Editing a minibinder against the LprI domain protein of Kushneria

The starting design is a helical minibinder of 92 residues, modelled with its third and fourth helices lying against a largely helical face of the target, a lysozyme inhibitor LprI N-terminal domain-containing protein from Kushneria.

Target sequence: MKRSLWLLLLSLPATPAPAGDIHELLCTTESGFAERMARDRDARIPLAEELENADEMARRMLRTLEGADEQRYSEADRATLTDRPLAWYSRKYRLVMRLIYTNPEYTGATPGHIAQLYLEQCLAHYRD

Starting design: KLEKIKKALNSFNFKDDPAEKKKMVKLVYLASKNKSEEEKEDFYAPILSYLITNHGSKLAGHLLWYLDDEEEIEALDDDFDDEELLEILEDE

The binder's E37, E41, D42, D68, D69 and E72 form salt bridges with a group of target arginines, R84, R91, R94 and R98. Nearby, binder Y44, L48 and L64 gather around target L95, while binder I52 reaches toward target N103 and Y106. All structures here are computed, as is every verdict on whether an edit strengthens, weakens or maintains binding; nothing is measured.

The first mutant, L48I+S57E+D69S, is predicted to be harmful. I48 keeps the leucine's contact with target L99 but loses L95, and S69 gives up the salt bridge to target R84. E57 trades hydrogen bonding with target Q121 for Y106 and brings its negative charge close to target E105. Any of these could be costly, and the starting design remains the working design.

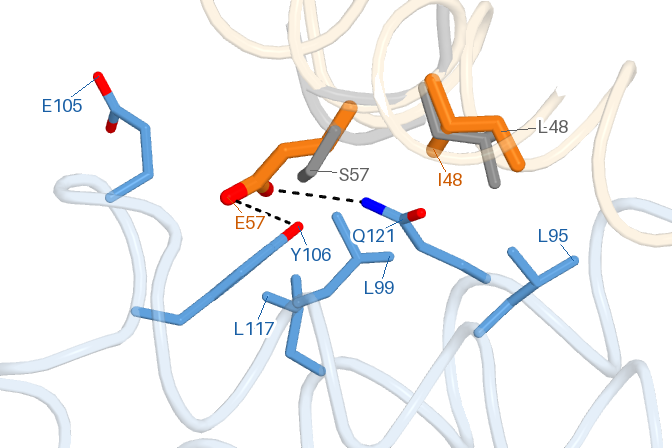
S57E and L48I near target L95, L99, E105 and Y106, with old side chains gray, new ones orange and target residues blue. These views use one predicted model apiece and draw its polar contacts as dashes; the description keeps to bonds found in a majority of the models.

W65Q is predicted to be helpful. In helix 4, the tryptophan rests against target Y118, Q121, C122, H125 and Y126. Glutamine keeps the H125 contact and hydrogen-bonds to target K92 and Y118, while binder L64 gains target V96. A slimmer side chain may let the helix settle better. Q65 joins the working design.

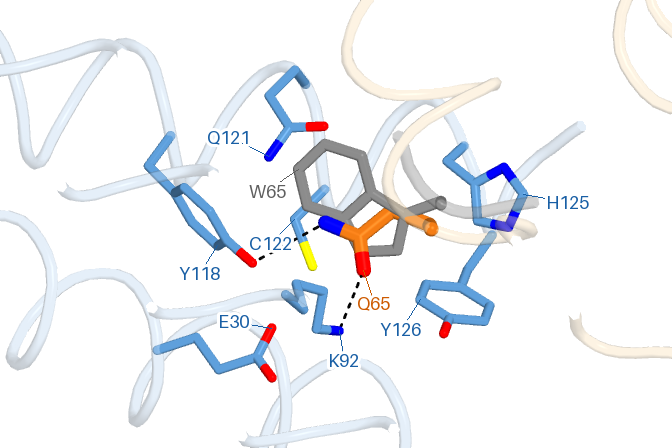
W65Q among target K92, Y118, Q121 and H125.

S49N, in helix 3, is predicted to be harmless, with no real gain. Serine and asparagine both hydrogen-bond to target N103, so the amide seems to add little. The working design keeps S49.

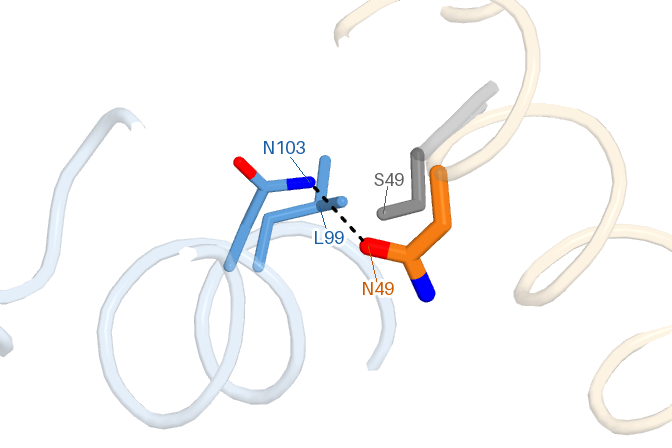
S49N beside target L99 and N103.

For L64F+Q65R+D68E, the predicted effect is severely harmful. The original residues supply packing against target K92, L95 and V96, hydrogen bonds to K92 and Y118, and a salt bridge to R91. The mutant cannot be placed reliably on the target, so its contacts are unknown. Crowding by phenylalanine or repulsion between arginine and target K92 is plausible. The edits are dropped.

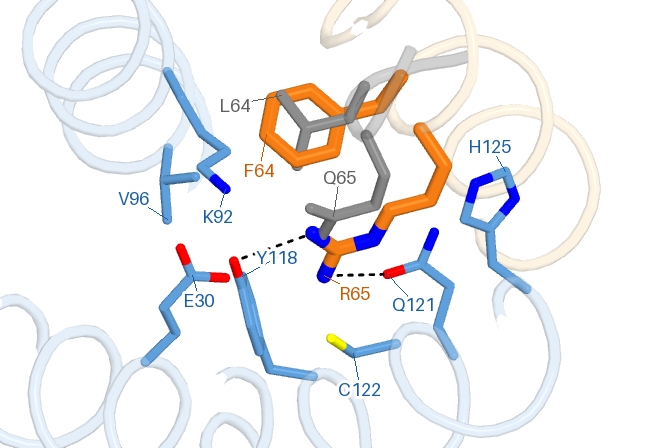
Q65R and L64F near target K92, V96, Y118 and H125.

A45F+S57V is predicted to be helpful and enters the working design. In helix 3, alanine hardly reaches target L95, R98 and L99, whereas phenylalanine lies against them. In helix 4, valine turns the serine's glancing approach to target Y106 and Q121 into packing. Both probably bury more nonpolar surface, though their shares of the gain cannot be separated.

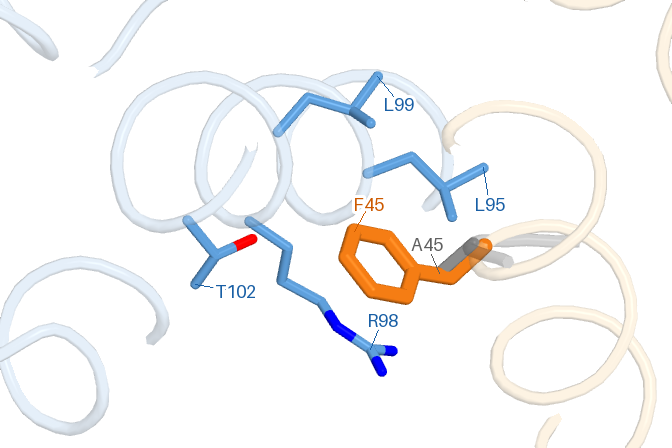
A45F with target L95, R98, L99 and T102.

The prediction for K58R is that it is harmless. The helix 4 lysine leans on target Q121, while arginine loses that contact and approaches the positive target R127. The expected repulsion has no evident cost, but nothing is gained and K58 stays.

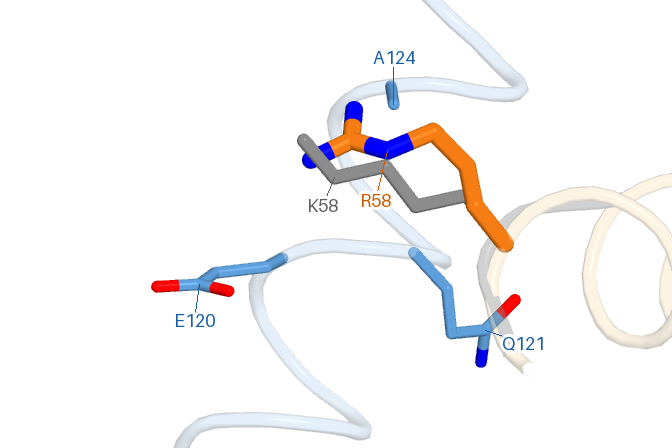
K58R near target E120, Q121 and A124.

S49W+I52L is also predicted to be harmless. Where serine only grazes the target, tryptophan covers its T102, N103 and P104. Leucine keeps the isoleucine's contacts with target N103, E105 and Y106 but loses L99. Gains and losses may cancel, or bulk beside this polar loop may matter little. Neither edit is kept.

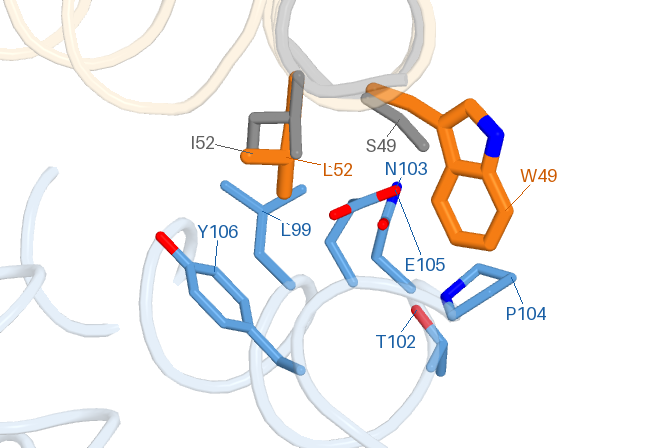
I52L and S49W along target L99, T102, N103, P104 and Y106.

Q65L comes out as harmless in the prediction. Leucine still touches target H125 but cannot make the glutamine's hydrogen bonds to K92 and Y118. This suggests that the earlier gain owes more to removing tryptophan than to adding those bonds. The working design retains Q65.

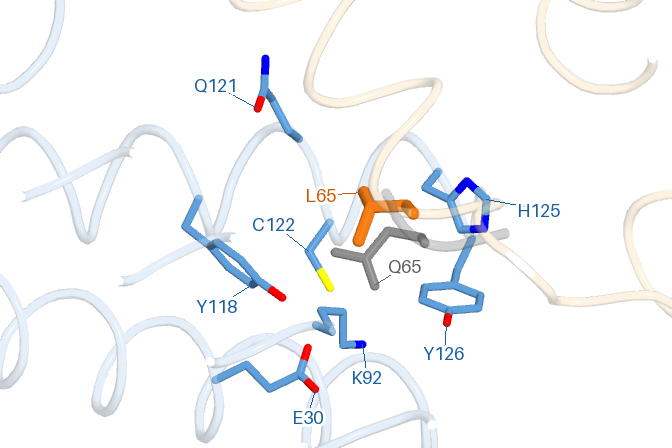
Q65L among target K92, Y118 and H125.

E41Q is predicted to be harmless, leaving binding about level. The helix 3 glutamate forms salt bridges with target R94 and R98. Glutamine loses these but stays against R94 and L95 and hydrogen-bonds to the backbone of target R91, which may compensate. E41 is retained.

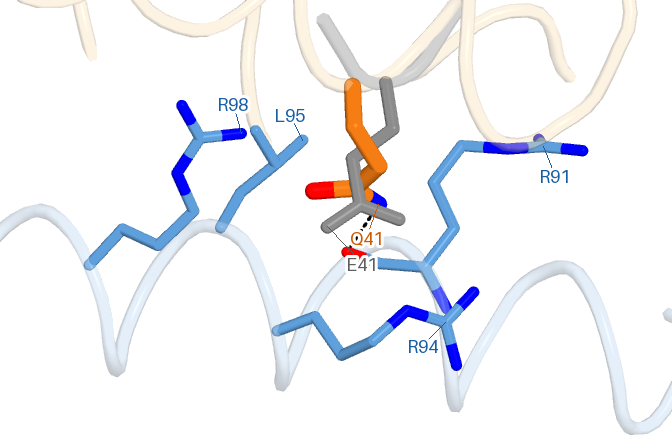
E41Q with target R91, R94, L95 and R98.

With F45Y, the predicted effect is harmless. The added hydroxyl bonds to target T102, while the ring keeps R98 and L99 but leaves L95. The exchange appears roughly even here, and F45 stays.

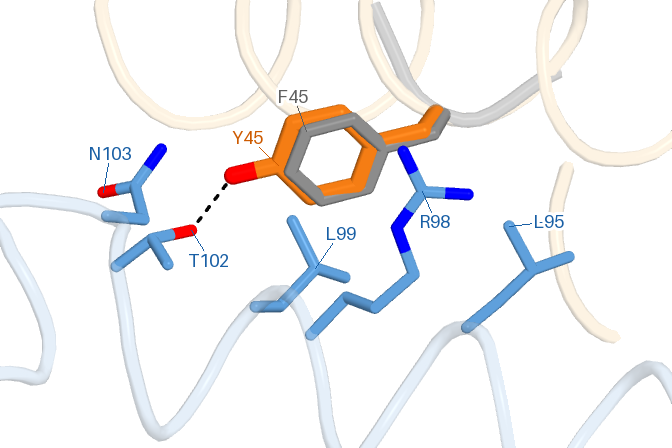
F45Y near target L95, R98, L99 and T102.

L2I is predicted to be helpful. Neither residue at this helix 1 position makes lasting contact with the target. Elsewhere, binder H62 gains a hydrogen bond and packing with target D128, and a backbone hydrogen bond to target W88 passes from binder L67 to Y66. The contacts do not explain how such a remote edit acts, but I2 is carried forward.

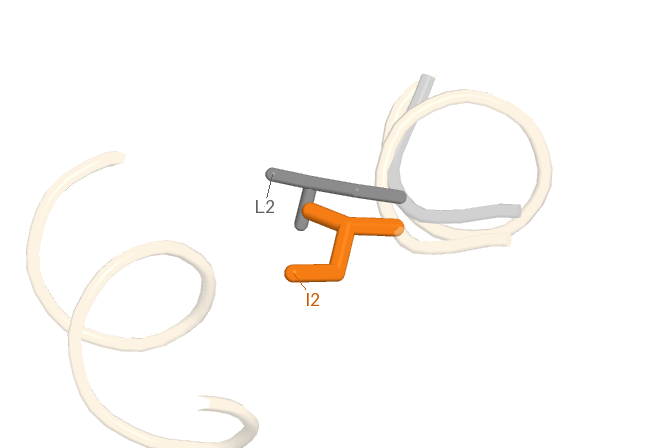
L2I, with no target residue near enough to be drawn.

L48I+H62N is predicted to be harmful and is set aside. Isoleucine at 48 again loses target L95. In helix 4, asparagine keeps the histidine's hydrogen bond to target H125 but loses its packing there and its hold on D128. Both mutants containing L48I fare worse, which casts suspicion on the β-branched side chain, although neither tests it alone.

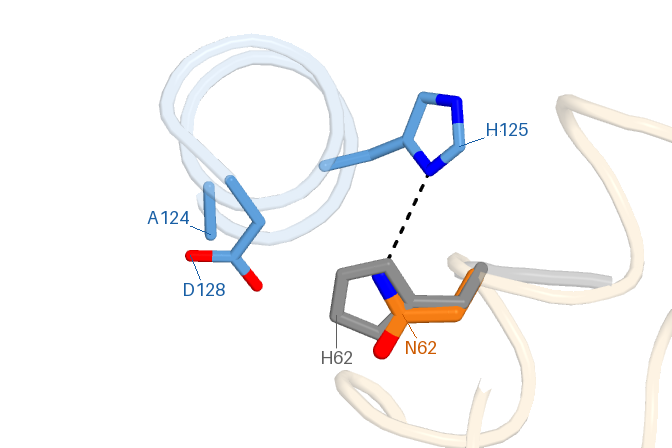
H62N beside target A124, H125 and D128.

D42N+Y66N+D68L is predicted to be very harmful. It removes the acids that pair with target R98 and R91, along with a ring that rests on target H125. No dependable binding arrangement emerges. Losing negative charge opposite so many arginines is a reasonable guess at the cause, but no single edit can be blamed, and none is kept.

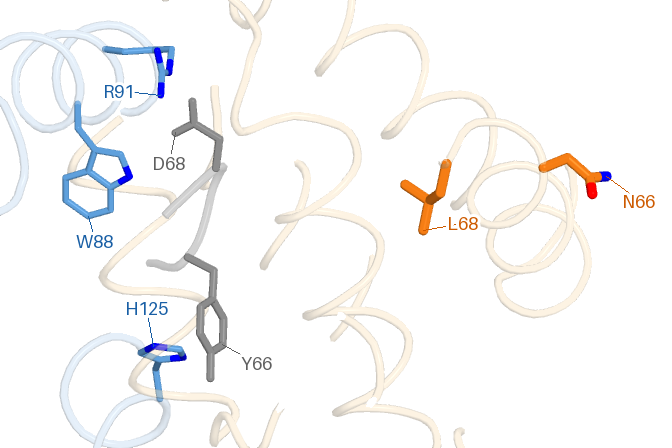
Y66N and D68L laid onto the working design's pose, near target W88, R91 and H125.

Restoring tryptophan with Q65W is predicted to be harmful. The ring regains its broad contact with the target helix from Y118 to Y126, but the glutamine's hydrogen bonds disappear, as does the one between binder H62 and target H125. The swap gives a consistent answer in both directions: touching more residues need not mean a better fit. Q65 stays.

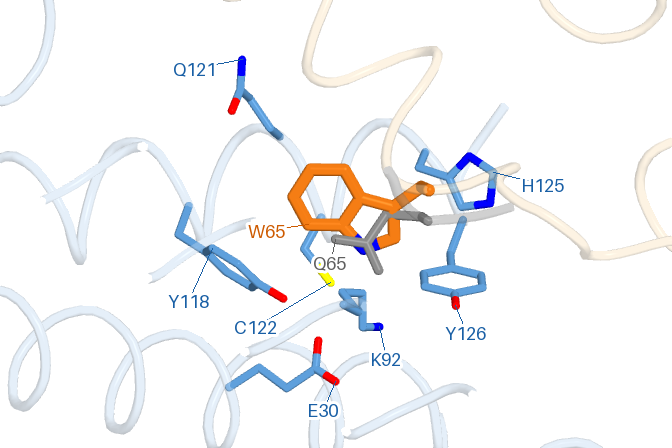
Q65W among target K92, Y118, C122, H125 and Y126.

E37D, in helix 3, is predicted to be harmless. The shorter acid preserves the salt bridge to target R91, so reach seems unimportant here. The working design keeps E37.

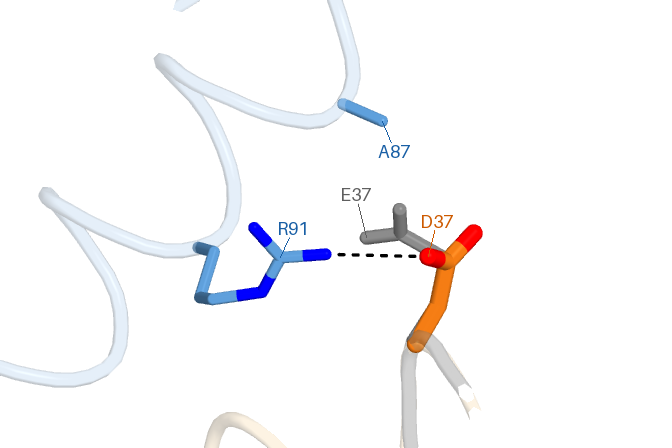
E37D beside target A87 and R91.

F45Y, now made on the design carrying I2, is predicted to be harmful. Tyrosine again exchanges target L95 for a hydrogen bond to T102, but this time binder H62 also loses target D128 and binder L64 loses target V96. The cost of an edit apparently depends on the rest of the design. F45 remains.

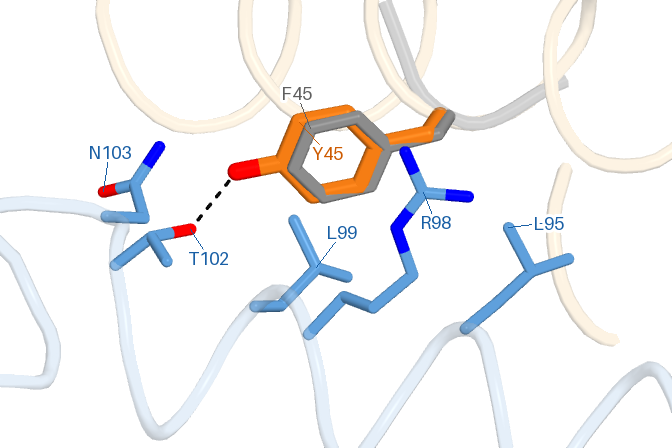
F45Y with target L95, R98, L99, T102 and N103.

K35M+S49D+I52A is predicted to be helpful. Aspartate hydrogen-bonds to target N103, which the serine only brushes, and binder T53 now bonds to it too. Alanine gives up the isoleucine's contacts with target L99 and E105 but keeps Y106. Loop position 35 has no persistent target contact before or after. Less bulk may let helix 3 meet the target loop through polar groups, though no edit is isolated. All three are carried forward.

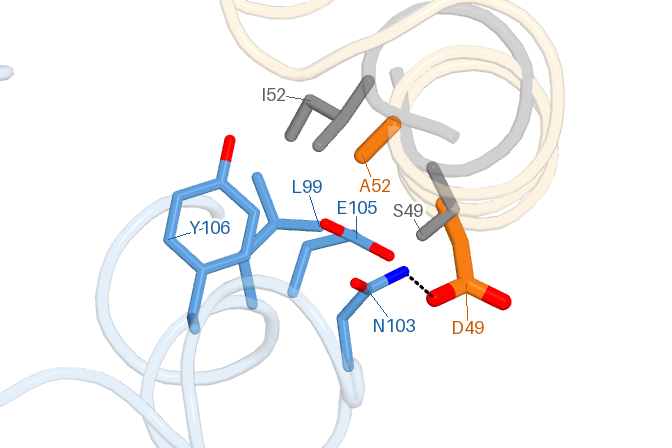
I52A and S49D near target L99, N103, E105 and Y106.

For K1M+E37D, the predicted effect is harmless. Position 1 makes no stable target contact with either side chain, and D37 maintains the salt bridge to target R91 while losing the glutamate's contact with A87. The working design is unchanged.

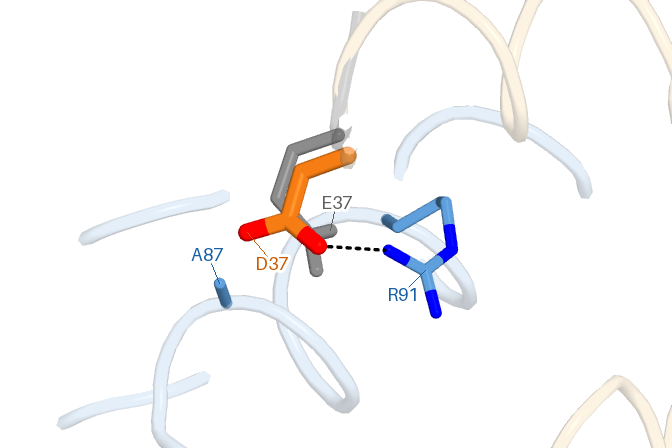
E37D with target A87 and R91.

The best design overall carries L2I+K35M+A45F+S49D+I52A+S57V+W65Q. It is predicted to bind far better than the start, with a confidently modelled interface.

Final design: KIEKIKKALNSFNFKDDPAEKKKMVKLVYLASKNMSEEEKEDFYFPILDYLATNHGVKLAGHLLQYLDDEEEIEALDDDFDDEELLEILEDE

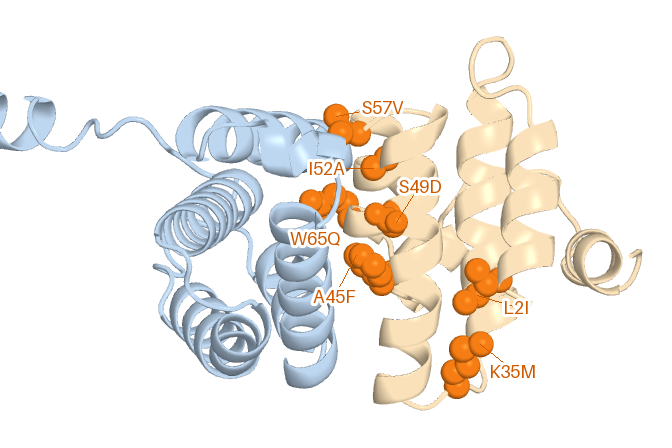
The final complex, with the target pale blue, the binder pale orange and side chains that differ from the start as orange spheres.

Against this target, the predictions favor a nonpolar center bordered by acids. Binder Y44, F45, L48, L64 and L67 cover the patch formed by target L95, V96 and L99, with phenylalanine a safer choice than tyrosine at 45 and leucine probably safer than isoleucine at 48. Acids at binder 37, 41, 42, 68, 69 and 72 meet the target's arginines, although 37 accepts either acid and 41 tolerates glutamine.

Around target N103 and Y106, the favored combination is hydrogen-bonding side chains at binder 49 and 53, a small one at 52 and valine at 57. Binder 65 does better with a medium-sized glutamine or leucine than with tryptophan. On the weaker evidence of combined edits, the predictions also discourage an acid at 57 beside target E105, extra bulk at 64 together with a positive charge at 65, and stripping the acids from 42, 68 and 69.